# Editing a minibinder against a Bacillales integrase

The target is an integrase from Bacillales.

Target sequence: METNAVINQFIAEGLVGKAPNTIKSYRLSLEQFADYLDGSGANLTTFARSDVQFYIQRLETVEKRSASGVNRELAAIRSYCRWSGNDAAVADIRVTKPAKLTSKAPEWIDKSTRNRIIRETDRKRNKRDHAIIMTLLGCGLRVSELVALDRDDIDVSERKGMLHVRHAKGNKERYVPIPADTRRAITQYLDQRADAIPALFLSSLGKRVSVRAVQAMLSEYNVHPHQLRHSYVKALVDKGVDMATIMSLTGHSSADMVAWYSTPSEEEKAQAVANIFD

Starting binder: MSEEVRRRFFELLDDPDLSDEEFMRRLYELFRRNPEGQEELFEFFRERPRIFLGLDEDDFDDEGYEEFYRRMRELFGDEFDRFIEEERRRQQ

All structures and binding outcomes here are computational estimates, and none has been measured.

## 1. Leu53 to Glu

What happens when the binder's Leu53, in helix 4, becomes Glu?

The mutant ranks worse than the starting design, which remains the baseline. Leu53 only grazes target Arg212, and with Glu the binder has no reliable placement, so the contacts do not explain the loss.

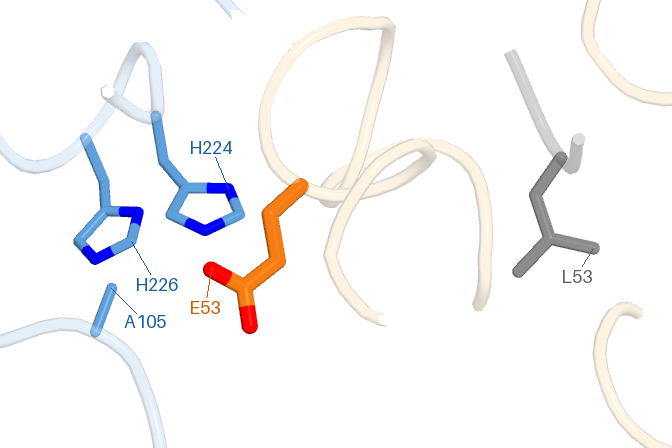
Leu53 to Glu on the earlier pose, with the old side chain gray, the new one orange, and target Ala105, His224 and His226 blue. Dashes in these pictures mark polar contacts in a single prediction; the description keeps to bonds found in a majority of the models.

## 2. Arg48 to Tyr

How does changing loop residue Arg48 to Tyr affect the binder?

It is predicted to improve binding greatly. Arg48 hardly reaches target Ser219, whereas Tyr48 rests against both Ser219 and His224, a patch that seems to suit an aromatic ring. The binder also shifts, bringing its Phe10 against target Ala216 and Glu220 and its Arg46 against target Leu101. This mutant becomes the baseline.

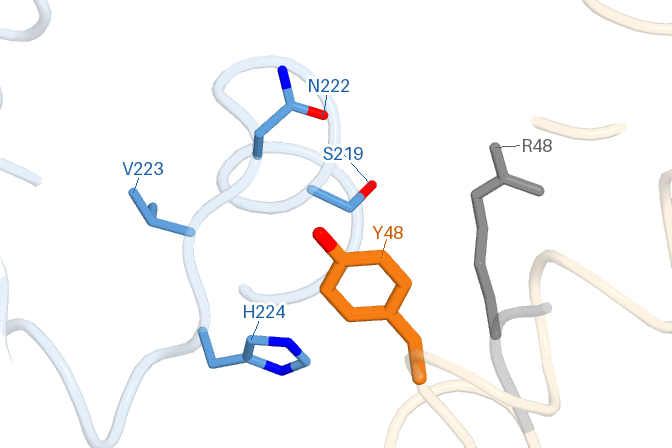
Arg48 to Tyr beside target Ser219, Asn222, Val223 and His224.

## 3. Leu55 to Ile

Does changing Leu55 to Ile in a binder loop matter?

The ranking is essentially unchanged, and Leu55 stays. Both residues hydrogen-bond to target Gln215 through their backbone, which probably makes side-chain branching unimportant.

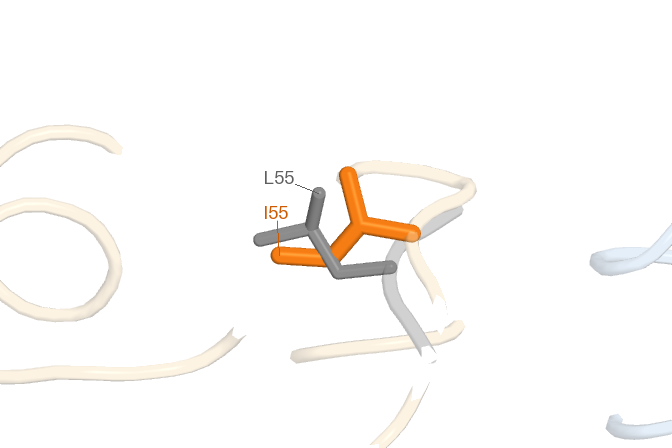
Leu55 to Ile, with no target residue near enough to draw.

## 4. Leu53 to Arg

What if Leu53 in helix 4 becomes Arg?

This mutant comes out far behind in the prediction. Leucine's slight contact with target Arg212 gives way to an uncertain pose. Since both charges fare badly here, leucine may be supporting the binder's own fold.

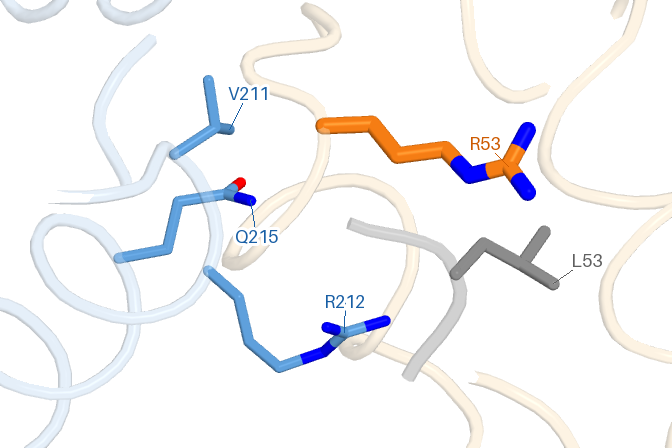
Leu53 to Arg on the earlier pose, near target Val211, Arg212 and Gln215.

## 5. Pro16 to Tyr

How does the loop edit Pro16 to Tyr fare?

It is predicted to impair binding. Proline sits against target Ser203 and Lys207, while tyrosine lies against Arg208 and Ser210. Some contacts form elsewhere, but binder Phe10 leaves target Glu220. The compact, rigid proline may hold this loop in a more suitable shape.

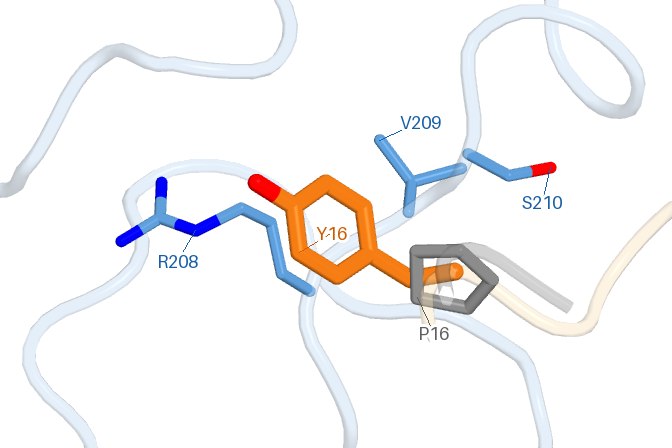
Pro16 to Tyr near target Arg208, Val209 and Ser210, with the old binder overlaid on the new pose.

## 6. Phe52 to Ser

What follows from changing Phe52 to Ser in helix 4?

The mutant is predicted to bind worse. Its backbone hydrogen bond to target Arg212 survives, but the pose moves and binder Gln91 loses contact with target Leu101. The phenyl ring may brace the binder internally in a way that small, polar serine cannot.

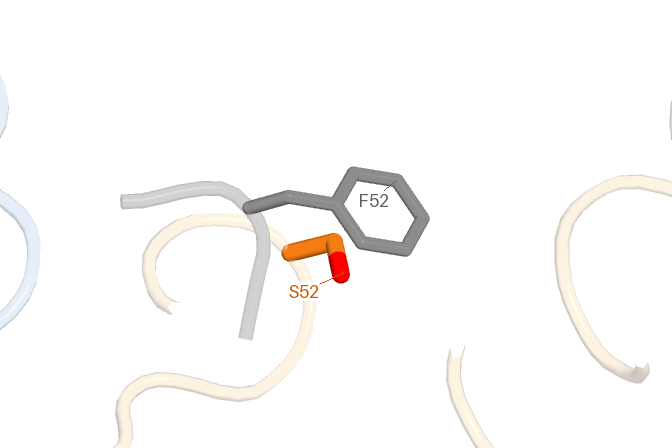
Phe52 to Ser, with no target residue within drawing range.

## 7. Asp62 to Glu

What does lengthening Asp62 to Glu in helix 5 do?

It ranks about level with the baseline and is not kept. Asp62 lies against target Lys100 and forms a salt bridge with it, while Glu makes no consistent target contact. That bridge appears to be dispensable.

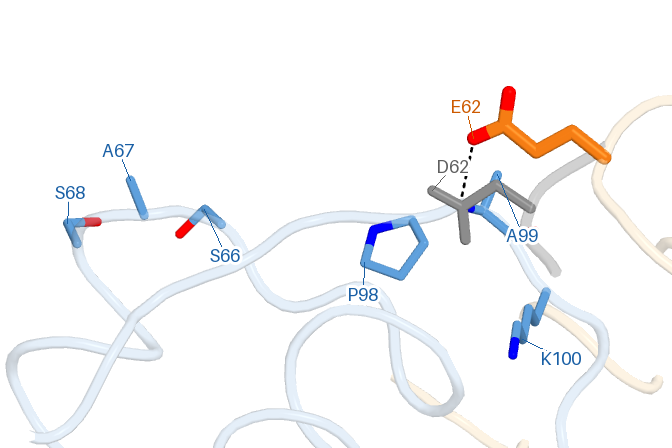
Asp62 to Glu near target Ser66, Ser68, Pro98 and Lys100.

## 8. Glu47 to Arg

How does the binder respond to a charge reversal in helix 3, Glu47 to Arg?

It ranks worse. Glu47 hydrogen-bonds to target Ser103 and His224, whereas Arg only brushes Asn222 and His224. Arginine's side chain cannot accept hydrogen bonds as a carboxylate does, which likely accounts for the decline.

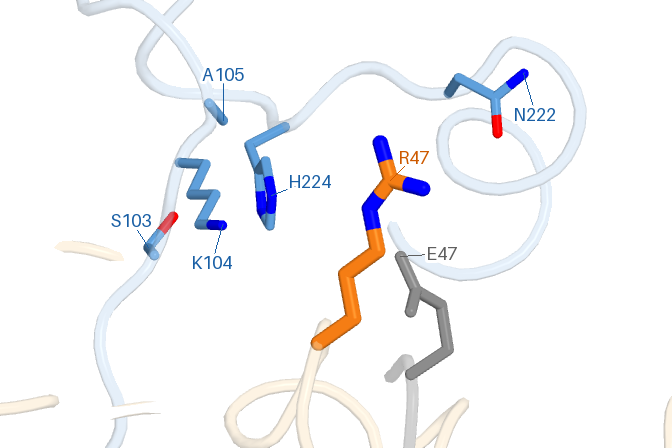
Glu47 to Arg beside target Ser103, Asn222 and His224.

## 9. Leu13 to Ile

What is the effect of Leu13 to Ile in helix 1?

The mutant comes out behind in the prediction. Either side chain touches target Arg212 and Ala216, but contacts elsewhere rearrange: binder Phe10 loses target Glu220, while binder Asp58 gains a salt bridge to target Arg229. Branching nearer the backbone may alter how the helix sits, though the contacts give no clear cause.

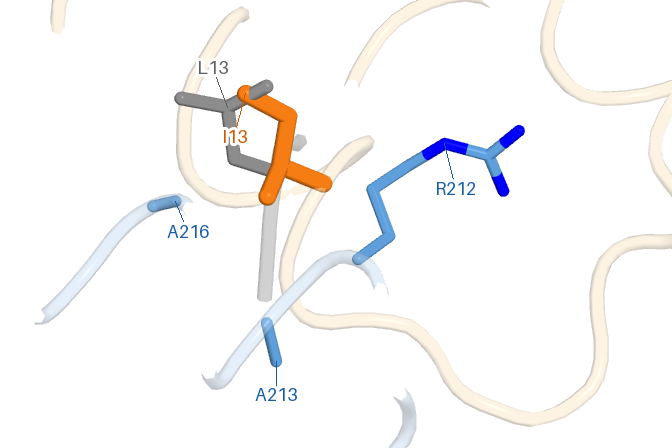
Leu13 to Ile beside target Arg212, Ala213 and Ala216.

## 10. Asp56 to Ile

What happens when the binder's loop residue Asp56 becomes Ile?

The edit is predicted to impair binding severely. Asp56 hydrogen-bonds to the backbone of target Val143 and Ser144 and to the serine's side chain. Isoleucine's hydrocarbon side chain can make none of these bonds, a plausible reason why the mutant has no dependable pose.

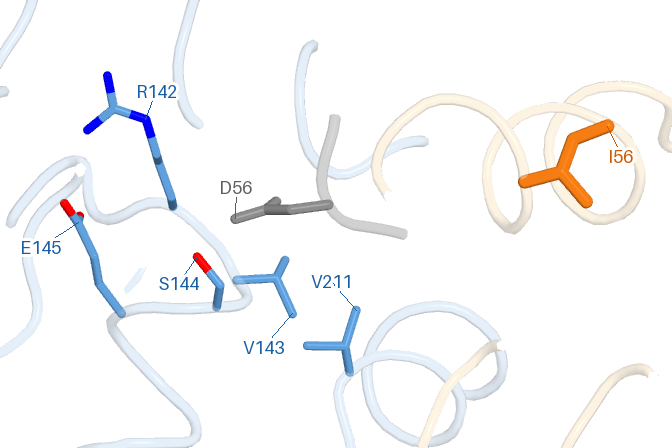
Asp56 to Ile on the earlier pose, near target Arg142, Val143 and Ser144.

## 11. Leu13 to Gln

How does Leu13 to Gln in helix 1 compare with the baseline?

It ranks far worse. Leucine nestles against target Arg212 and Ala216, but the glutamine mutant cannot be placed with confidence. Taken with the isoleucine result, this suggests that both nonpolar character and shape matter here.

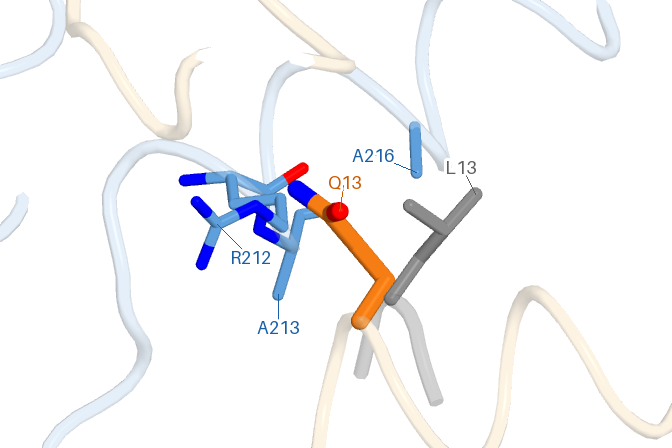
Leu13 to Gln on the earlier pose, near target Arg212, Ala213 and Ala216.

## 12. Asp62 to Tyr

What if Asp62 in helix 5 becomes Tyr?

The mutant is predicted to bind much worse. The salt bridge to target Lys100 is traded for packing against Lys97. The pose changes, and binder Tyr69 and Gln91 part from target Pro98 and Leu101, respectively. Glu loses the bridge without penalty, so the ring's bulk and the shift are likelier causes.

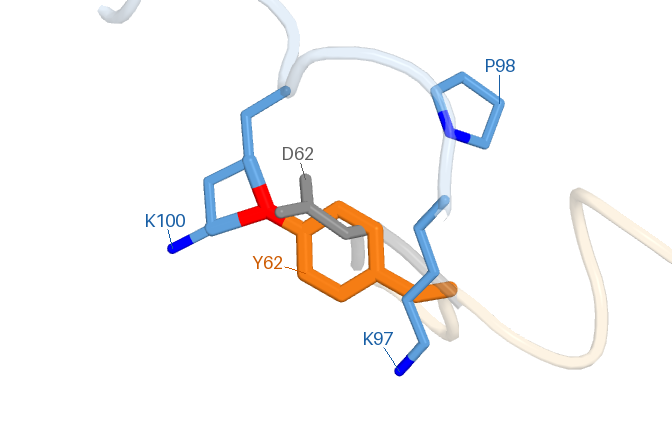
Asp62 to Tyr near target Lys97, Pro98 and Lys100, with the old binder overlaid on the new pose.

## 13. Arg50 to Tyr

What does Arg50 to Tyr do in helix 4?

It comes out ahead in the prediction and becomes the baseline. Arg50 only skims target Gln215, while Tyr50 fits against Gln215, His224 and Pro225 and hydrogen-bonds to His224. As the binder repositions, its Glu57 gains hydrogen bonds to target Gln215 and His226, although its Tyr69 leaves target Pro98. A flat ring with a hydroxyl seems to supply both the packing and the polar partner this patch can use.

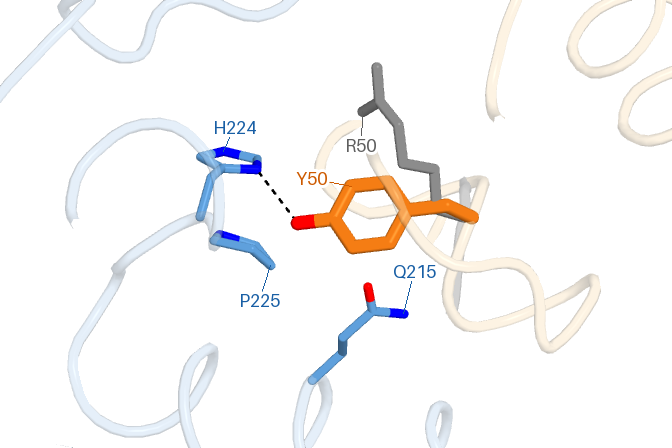
Arg50 to Tyr near target Gln215, His224 and Pro225, with the old binder overlaid on the new pose.

## 14. Asp59 to Tyr

Where does the loop edit Asp59 to Tyr rank?

It roughly ties with the baseline, so Asp59 stays. A salt bridge to target Lys169 is replaced by glancing contacts with Arg142 and Ser144, suggesting that the bridge contributes little.

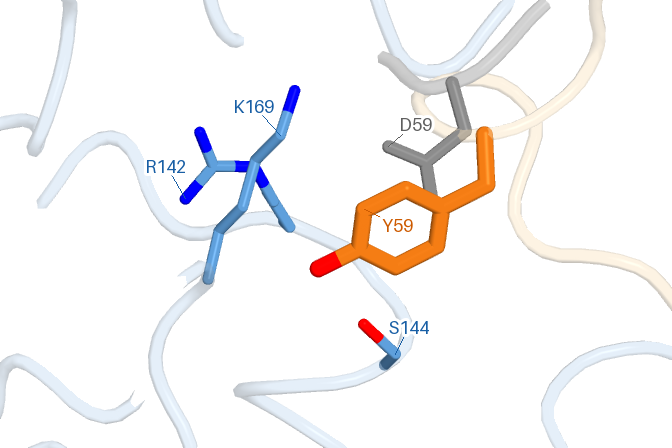
Asp59 to Tyr beside target Arg142, Ser144 and Lys169.

## 15. Tyr48 to Trp

What comes of enlarging the binder's loop residue Tyr48 to Trp?

Predicted binding hardly changes, and Tyr48 is retained. Tryptophan keeps the contacts with target Ser219 and His224 and adds Asn222 and Val223. Tyrosine apparently already covers the useful part of this surface.

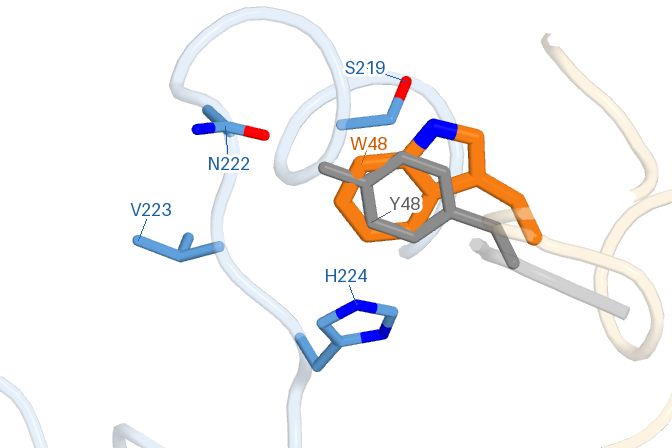
Tyr48 to Trp beside target Ser219, Asn222, Val223 and His224.

## 16. Tyr50 to Lys

How does Tyr50 to Lys in helix 4 fare?

It ranks far below the baseline. Tyrosine's packing and its hydrogen bond to target His224 disappear, leaving faint contacts with Gln215 and His226. The binder moves, and its Glu57 loses its hold on target Gln215, Pro225 and His226, while salt bridges form elsewhere. Like arginine, lysine seems a poor substitute for a ring here.

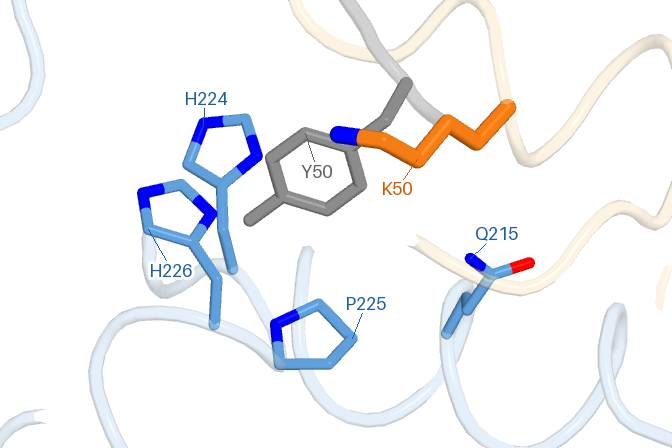
Tyr50 to Lys beside target Gln215, His224, Pro225 and His226.

## 17. Ile51 to Glu

What is the result of Ile51 to Glu in helix 4?

The mutant is predicted to bind far worse. Ile51 leans on target Gln215 and hydrogen-bonds through its backbone to Arg212, whereas Glu yields no trustworthy pose. Glutamate has the same backbone, so lost nonpolar packing or a partly buried charge is the likelier cause.

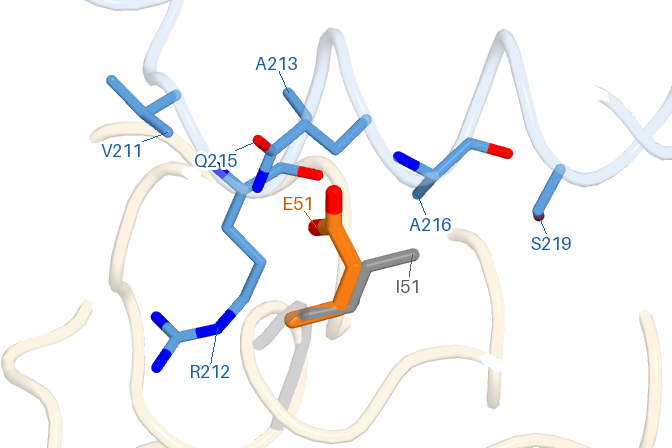
Ile51 to Glu on the earlier pose, near target Arg212, Gln215 and Ala216.

## What this target wants from a binder

The best design carries Arg48 to Tyr and Arg50 to Tyr. It ranks far better than the start, and its interface is predicted with confidence.

Final binder: MSEEVRRRFFELLDDPDLSDEEFMRRLYELFRRNPEGQEELFEFFREYPYIFLGLDEDDFDDEGYEEFYRRMRELFGDEFDRFIEEERRRQQ

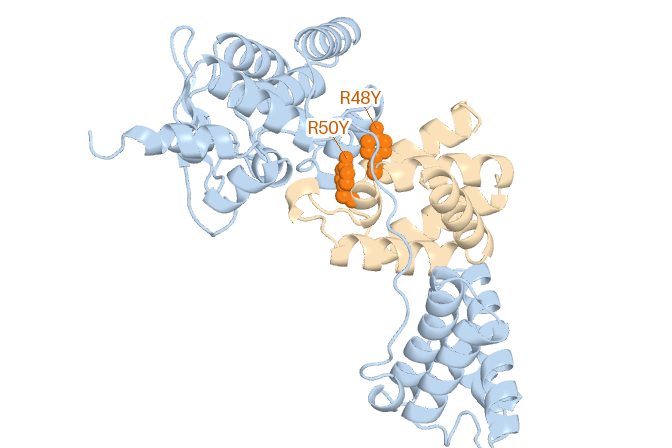
The final complex, with the target pale blue, the binder pale orange and the changed side chains as orange spheres.

The predictions favor aromatic side chains around target His224: Tyr or Trp at binder position 48, and Tyr at 50. They also favor acidic hydrogen-bond acceptors, with binder Glu47 facing target His224 and binder Asp56 facing target Ser144. Near target Arg212, Gln215 and Ala216, they prefer the binder's nonpolar Leu13 and Ile51. Binder Pro16, Phe52 and Leu53 are also worth keeping, possibly for structural support.

There is more latitude at binder positions 55, 59 and 62, which tolerate Ile, Tyr and Glu, respectively. The predictions argue against Ile or Gln at 13, positive charge at 47, 48 or 50, Glu at 51, either charge at 53, a nonpolar replacement at 56, and a bulky ring at 62.